Mutational analysis of a nanobody designed against UPF0102 protein E6G52_00030

The site on the target, UPF0102 protein E6G52_00030 from Actinomycetota, posed a problem of mixed chemistry. One helix displayed small nonpolar side chains beside a glutamate and an arginine, so a binder had to cover hydrophobic surface while accommodating charges and the polar backbone of an adjoining loop and strand. All structures and binding effects described here were computed, and experiments might show otherwise.

Target sequence: MAPHGARASLGRAGEDAAAALYARRGFRIVARNWRCALGELDLIVEREGTFIFCEVKARRGDGFGGGYEAVTARKQRKLRQLAEVFVATVPVPHGNLRFDVASVHVGTSGTSVELFEDAF

Starting nanobody (VHH, 119 residues): QLQLVESGGGLVQPGGSLRLSCEASGFAIGTYPNGWYRQAPGKQRELVAFIGSGGYIVYADSVKGRFTISRDNAKNTVYLQMNSLRPEDTAIYYCAALRLGRRRIPFYWGKGTPVTVSS

Backbone model:
Amino acid sequence: MAPHGARASLGRAGEDAAAALYARRGFRIVARNWRCALGELDLIVEREGTFIFCEVKARRGDGFGGGYEAVTARKQRKLRQLAEVFVATVPVPHGNLRFDVASVHVGTSGTSVELFEDAF
Amino acid sequence: QLQLVESGGGLVQPGGSLRLSCEASGFAIGTYPNGWYRQAPGKQRELVAFIGSGGYIVYADSVKGRFTISRDNAKNTVYLQMNSLRPEDTAIYYCAALRLGRRRIPFYWGKGTPVTVSS
Repeated sequence: MAPHGARASLGRAGEDAAAALYARRGFRIVARNWRCALGELDLIVEREGTFIFCEVKARRGDGFGGGYEAVTARKQRKLRQLAEVFVATVPVPHGNLRFDVASVHVGTSGTSVELFEDAF
Repeated sequence: QLQLVESGGGLVQPGGSLRLSCEASGFAIGTYPNGWYRQAPGKQRELVAFIGSGGYIVYADSVKGRFTISRDNAKNTVYLQMNSLRPEDTAIYYCAALRLGRRRIPFYWGKGTPVTVSS
């Protein structure tokens, strides 16, 4: 049997949880880990012409939350540049843009998602 | 009013070169993301080359190494140097600018300049 290291990474578990939250709220998942030469956007969702670019912050932790690390000004600028490339590349009707942060704690007793809408 | 005017298109043989120009008026081209798109008959408009607000440059994979985007802020003009042209580059080429707002990103388009690459 070939060696097999298929594991859910902490990042993937966080993205799955965030994507599920948006889906329950009626958003369409446009892309996950959307990549271009400048980097990667974790999660892109859409509803009624509003596109949301969600940065996912995942941590291991059993059943408790905590503060999430703020997205630095440098990261905010990078994420906005990536959003510019996405909008320039994807031929979709444009409406509103929003940047969210999802703070995800993945523990043995479950996964919790705290969503910070319009975070920056 | 914001305007973008393309020029430099025409008929060229495979392997040839063209330089497209896009002059902006009503705004400073260097303050907005801008670039070039193209649309072949029966196809959707696609990105060719793009300069972001931070100066970063993106090319479509199909044109990397053959096309070069540049900008002259003093002339308020963005350029597309097209080398090693192929028949599949035949399209109407459009200059575009994105006016990045906090809540909306409207596109501003030029009228287009046709490029035909054929023997």

Numbering is sequential along each chain and follows no antibody scheme. Residues belong to the binder unless assigned to the target.

In the starting model, framework residues Y37 and F50 lay against target A88. P33 of CDR1 and S53, Y56 and V58 of CDR2 met the helix around target E84 and V85, while CDR3 reached target E84, V87, H94 and L97. Each step was made on, and compared with, the best design so far, termed the reference.

Step 1. The mutations Y to I at position 56 and R to Y at position 104 left predicted binding on par with the reference. In CDR2, Y56 had rested on target L38, Q81 and V85 and hydrogen-bonded to target E84 and the Q81 backbone. Isoleucine, shorter and without a hydroxyl, kept only target L38. In CDR3, R104 had grazed target G95 and N96, whereas tyrosine lay against target H94. Whether the effects offset each other was unresolved, and neither mutation was retained.

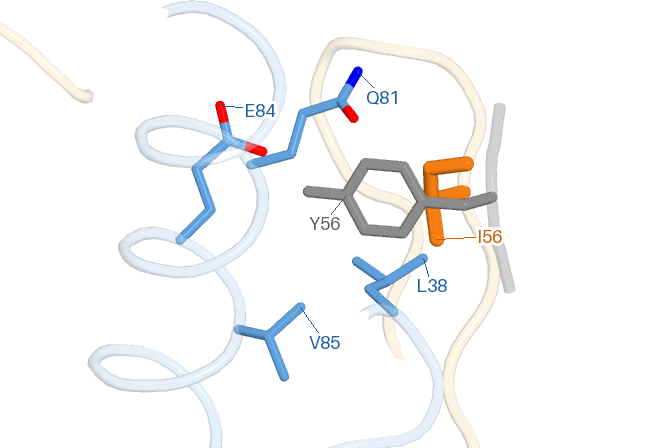
Y to I at position 56, with the old side chain in gray, the new one in orange, and target L38, Q81, E84 and V85 in blue. Each close-up shows one of several predicted models, with close polar atoms joined by dashes; only those that persist from model to model count as bonds in the text.

Step 2. For Y to F at position 56, the computed effect on binding was negligible. Removing only the hydroxyl abolished this residue's hydrogen bonds and reduced its packing to target L38, while framework L47 gained contact with target T89. The tyrosine's polar bonds therefore seemed to offer little net benefit, perhaps because water could replace them. Y56 was kept.

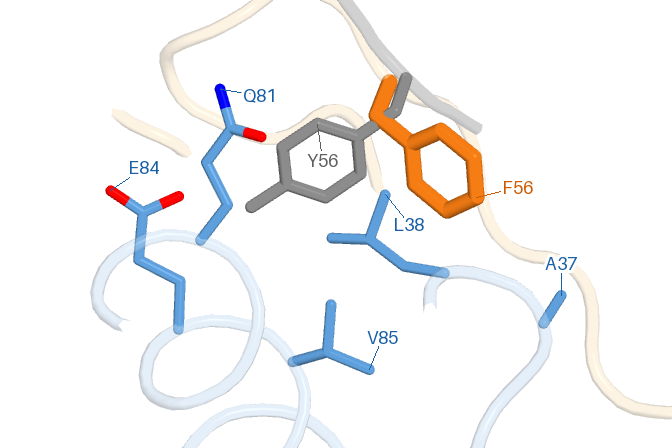
Y to F at position 56, with target A37, L38, Q81, E84 and V85.

Step 3. With F to T at position 50, the modelled association deteriorated. The framework phenylalanine had covered target A88, whose small side chain leaves room for a bulky partner. The mutant could not be placed reliably on the target, so loss of hydrophobic cover by the short, polar threonine was only an inference. The mutation was discarded.

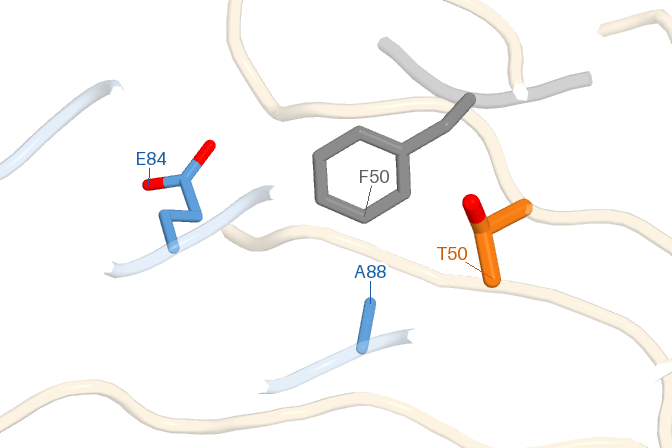
F to T at position 50, with target E84 and A88.

Step 4. After G to A at position 54, the binder was predicted to hold the target about as tightly as before. The added methyl turned a marginal CDR2 contact with target Q81 into packing, and F107 gained target V92. However, Y56 lost its contacts with target Q81 and its hydrogen bond to target E84, which may have cancelled the gains. The reference stood.

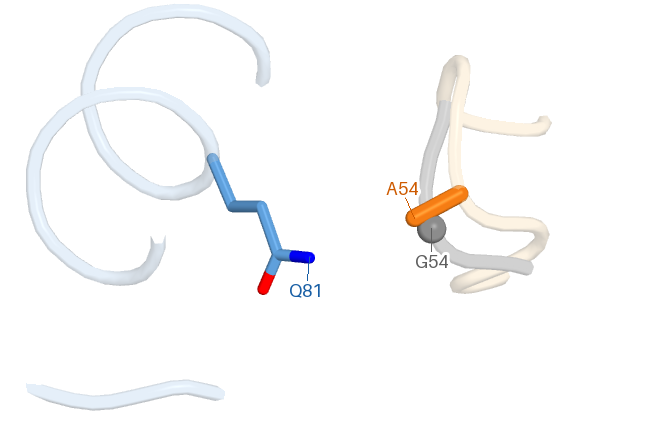
G to A at position 54, with target Q81.

Step 5. The mutant with P to G at position 33 looked like an improvement in the predictions. Proline in CDR1 had pressed against target E84; glycine scarcely reached it, and L98 of CDR3 now packed there. Removing the rigid ring may have let the neighboring loops settle around the glutamate. This mutant became the reference.

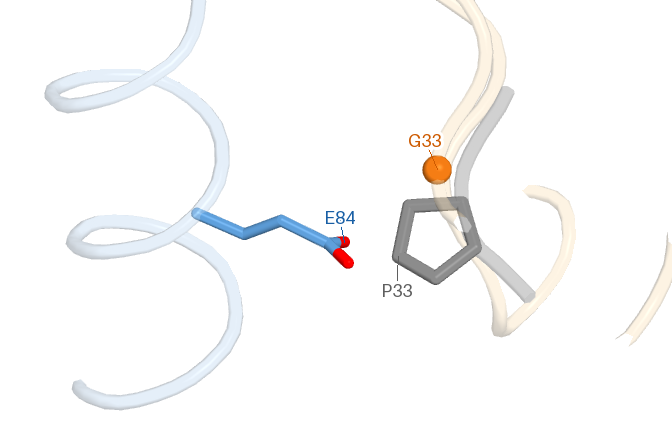
P to G at position 33, with target E84.

Step 6. Carrying G to N at position 33 and P to D at position 106, the binder was expected to bind much as the reference did. Unlike glycine, N33 hydrogen-bonded to target E84, while D106 in CDR3 gave up the proline's faint contact with target H94. The G101 and R102 backbones gained bonds to target R80, but target E84 lost its bond from the S53 backbone and its packing with L98. The exchange apparently balanced, and neither mutation was kept.

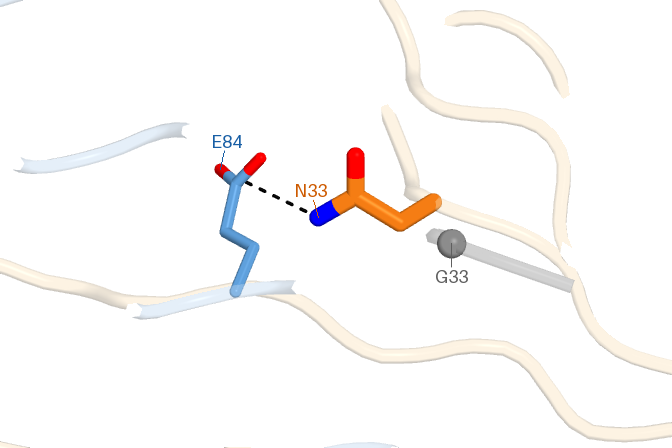
G to N at position 33, with target E84.

Step 7. In terms of predicted binding, F to Y at position 107 left the binder level with the reference. This CDR3 phenylalanine had lain against target V87 and H94, whereas tyrosine hydrogen-bonded to the backbone of target V87. Trading nonpolar contact for that bond brought no evident advantage, and F107 remained.

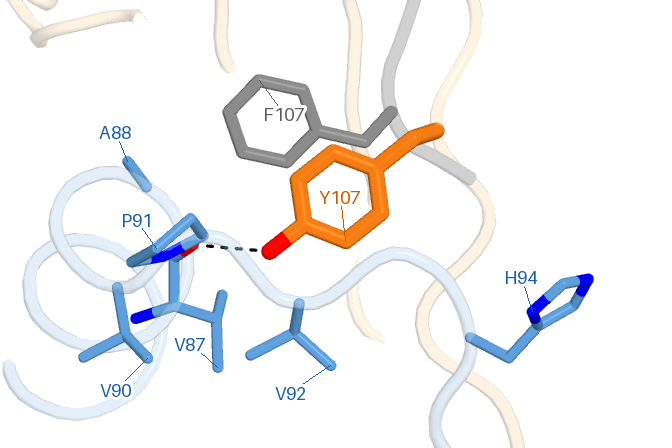
F to Y at position 107, with target V87, A88, V90, P91, V92 and H94.

Step 8. The modelled effect of G to R at position 101 was essentially null. Like glycine, arginine at this CDR3 position only skimmed target L97, suggesting that its long side chain found no partner. V58 gained packing with target V85, and the S53 backbone lost its bond to target E84. The mutation was not carried forward.

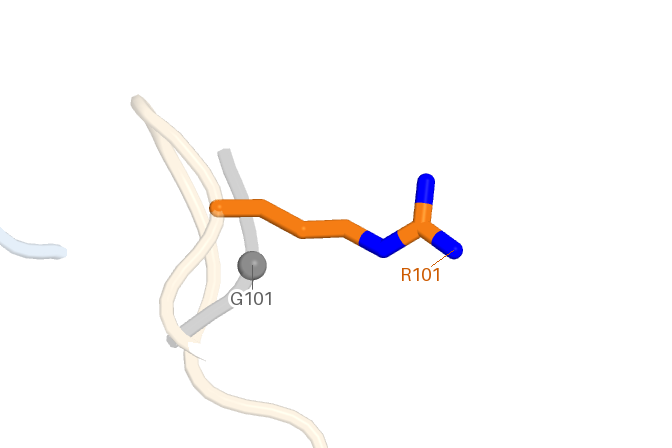
G to R at position 101, with no target residue near enough to be drawn.

Step 9. With F to R at position 50, the predicted association deteriorated sharply. In the reference, the ring lay across target E84 and A88. No dependable binding geometry emerged for the mutant, although arginine can in principle pair with glutamate. A charged group was presumably a poor substitute for nonpolar cover here, and F50 stayed.

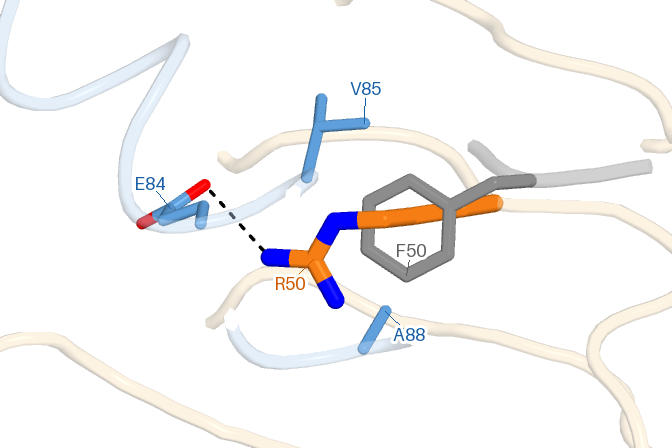
F to R at position 50, with target E84, V85 and A88.

Step 10. The mutation S to D at position 53 left the computed strength of binding about unchanged. Serine in CDR2 had hydrogen-bonded to target E84 through its backbone and hydroxyl, whereas aspartate put a negative charge beside that carboxylate. The contacts did not explain why this was tolerated. The reference was unchanged.

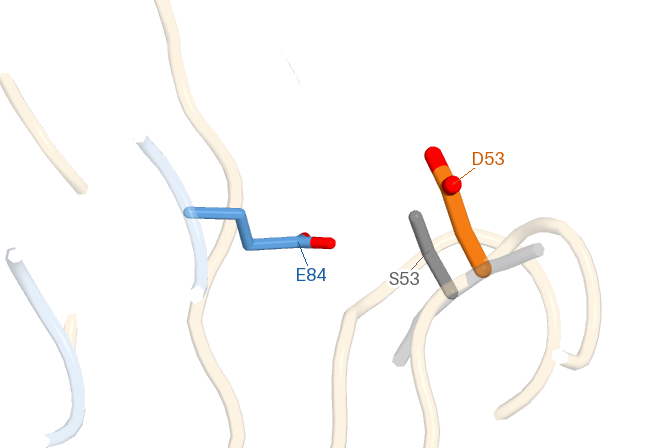
S to D at position 53, with target E84.

Step 11. The mutant combining F to I at position 50 with L to N at position 100 looked like a large setback in the predictions. F50 had covered target E84 and A88, and L100 in CDR3 had nestled among target A83, E84 and L97. The mutant's placement was too uncertain to assign contacts. Either the branched isoleucine or the polar asparagine could have disrupted hydrophobic packing, but their effects were not separable. Both were dropped.

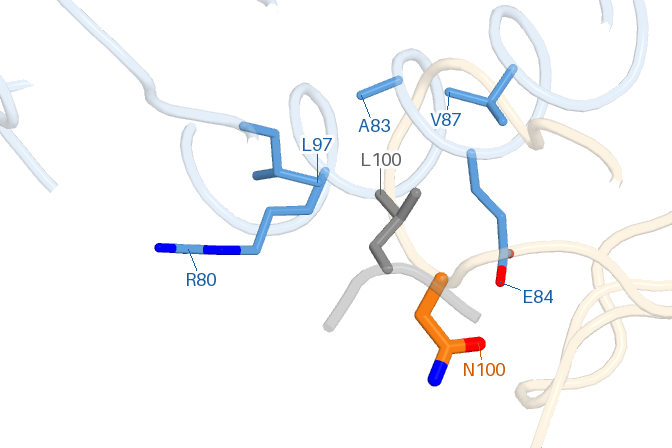
L to N at position 100, with the variant superimposed on the earlier design's pose, beside target R80, A83, E84, V87 and L97.

Step 12. With P in place of F at position 50, the binder was expected to bind far worse. Proline still touched target A88 but no longer packed against target E84, and L47 lost target A88. New contacts from Y56 to target C36 and A37, and from the G101 backbone to target R80, did not compensate. Proline offers less surface and lacks a backbone NH, so it may also have distorted the framework strand. The mutation was rejected.

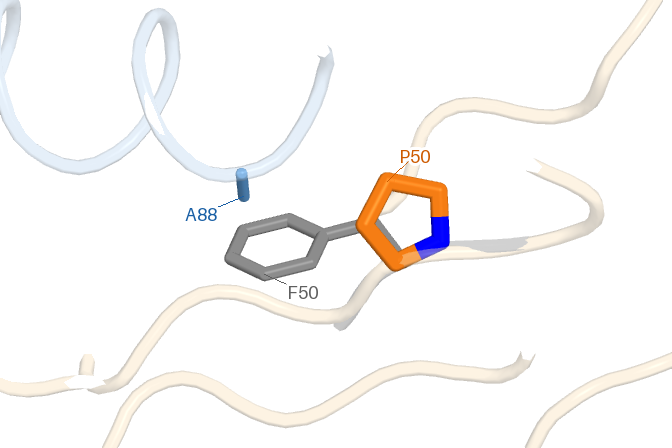
F to P at position 50, with the old binder superimposed on the new pose, beside target A88.

Step 13. Together, L to H at position 98 and R to G at position 104 made the binder comparable to the reference in modelled binding. Histidine preserved the leucine's packing with target E84 and A88, added target V87, and hydrogen-bonded to the target E84 backbone. G104 formed a main-chain bond with target G95, which arginine had only brushed. These CDR3 contacts may have been offset by the cost of burying a polar ring or ordering a glycine. Neither mutation was adopted.

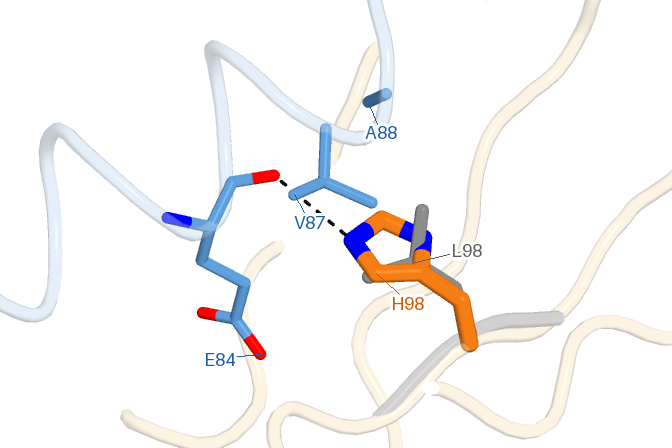
L to H at position 98, with target E84, V87 and A88.

Step 14. For F to H at position 107, the predicted effect on binding was neutral. Packing against target V87 and H94 gave way to glancing contact with target V87 and V92. V58 gained target V85, and the S53 backbone bond to target E84 disappeared. The phenyl ring thus seemed to contribute little, although it stayed in the reference.

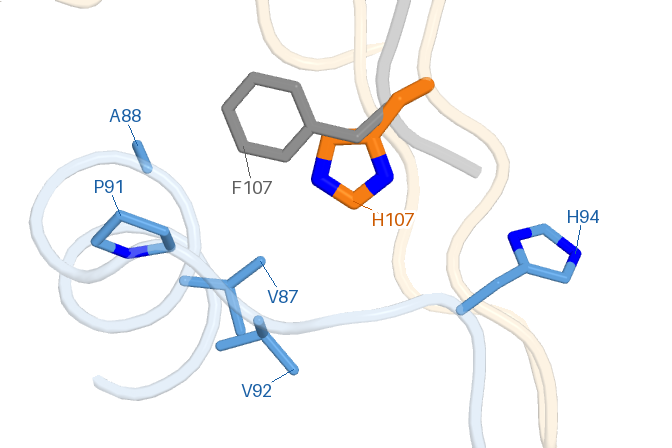
F to H at position 107, with target V87, A88, P91, V92 and H94.

Step 15. With R to L at position 103, the computed association held. Both residues made only marginal contact from CDR3 with target G95 and N96, so leucine apparently found little surface to bury. The S53 backbone again lost its bond to target E84. The mutation was set aside.

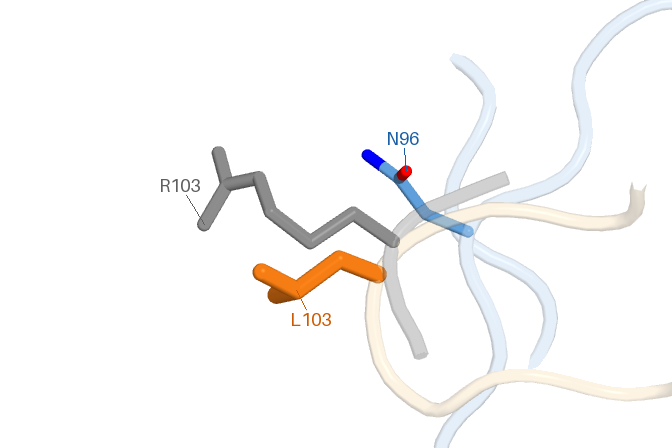
R to L at position 103, with target N96.

Step 16. After F to L at position 50 and G to R at position 101, the binder was predicted to attach about as tightly as before. Leucine covered target V85 and A88 instead of E84 and A88. R101 only skirted target R80 and L97, and R102 gained a bond to the target D118 backbone. Since R101 alone had been neutral, leucine appeared to be an adequate hydrophobic replacement for phenylalanine. Neither mutation was retained.

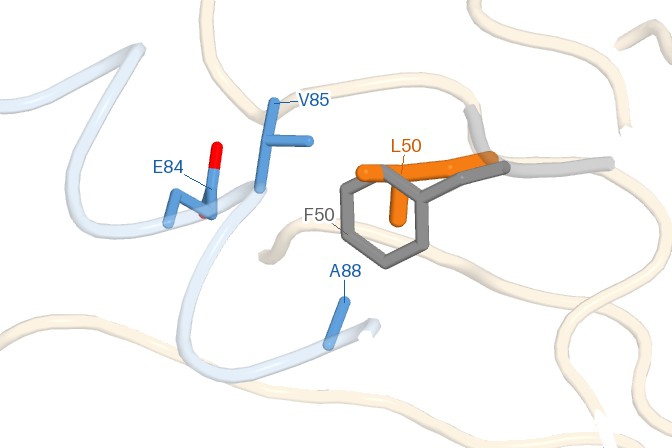
F to L at position 50, with target E84, V85 and A88.

Step 17. The mutant with F to R at position 107 emerged as an improvement in modelled binding. Arginine exchanged packing against target V87 and H94 for a hydrogen bond to the target V87 backbone, and I105 gained contact with target N96. Tyrosine had bonded to the same backbone without benefit, so the advantage may have come from a flexible, positively charged donor suited to the carbonyls at the helix end. This mutant became the reference.

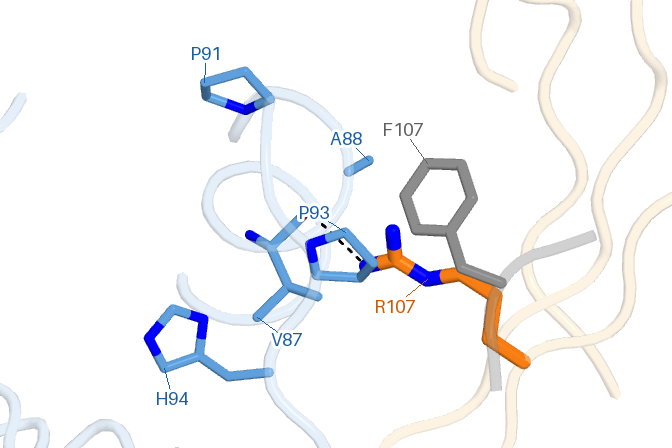
F to R at position 107, with target V87, A88, P91, P93 and H94.

Step 18. Carrying R to S at position 103 and P to S at position 106, the binder was expected to bind better. In the current reference, R103 had a main-chain bond with target L97 and a salt bridge to target D118; serine kept only the former. Neither residue at position 106 contacted the target steadily, and the R102 backbone gained a bond to target R80. A more relaxed CDR3 was a possible explanation, but neither mutation could be credited alone. Both were kept.

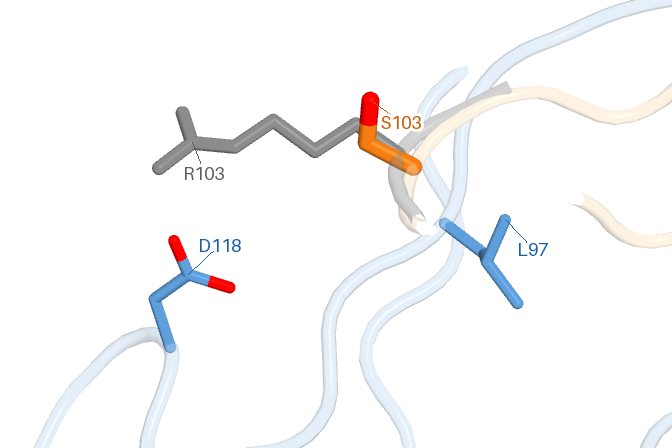
R to S at position 103, with target L97 and D118.

The best design overall combined P to G at position 33, R to S at position 103, P to S at position 106 and F to R at position 107. It was predicted to bind far better than the starting nanobody, and its interface was modelled with confidence.

Final sequence: QLQLVESGGGLVQPGGSLRLSCEASGFAIGTYGNGWYRQAPGKQRELVAFIGSGGYIVYADSVKGRFTISRDNAKNTVYLQMNSLRPEDTAIYYCAALRLGRSRISRYWGKGTPVTVSS

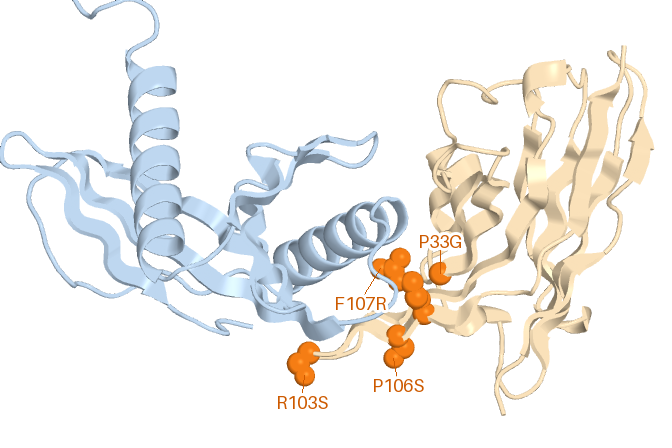
The whole final complex, with the target in pale blue, the binder in pale orange, and side chains that differ from the start as orange spheres.

For this target, the predictions favored hydrophobic cover over the helix. Y37, L47, F50 and L98 surrounded target A88, Y56 and V58 covered target V85, and L100 and I105 spanned target V87 and L97. Position 50 called for a sizeable nonpolar side chain, either phenylalanine or leucine. Threonine and especially arginine or proline were disfavored there, as was isoleucine combined with asparagine at position 100.

Around that core, the predictions favored bonds to the target backbone. In the final model, R107 engaged the main chain of target V87, V90 and V92, while S103 and I105 paired with the strand at target L97 and G95. R102 supplied a salt bridge to target D118. Glycine was preferred to proline at position 33, and serines were jointly preferred at positions 103 and 106. By contrast, the hydrogen bonds from S53 and Y56 to target E84 could each be lost at little predicted cost, and extra contacts alone were no assurance of stronger predicted binding.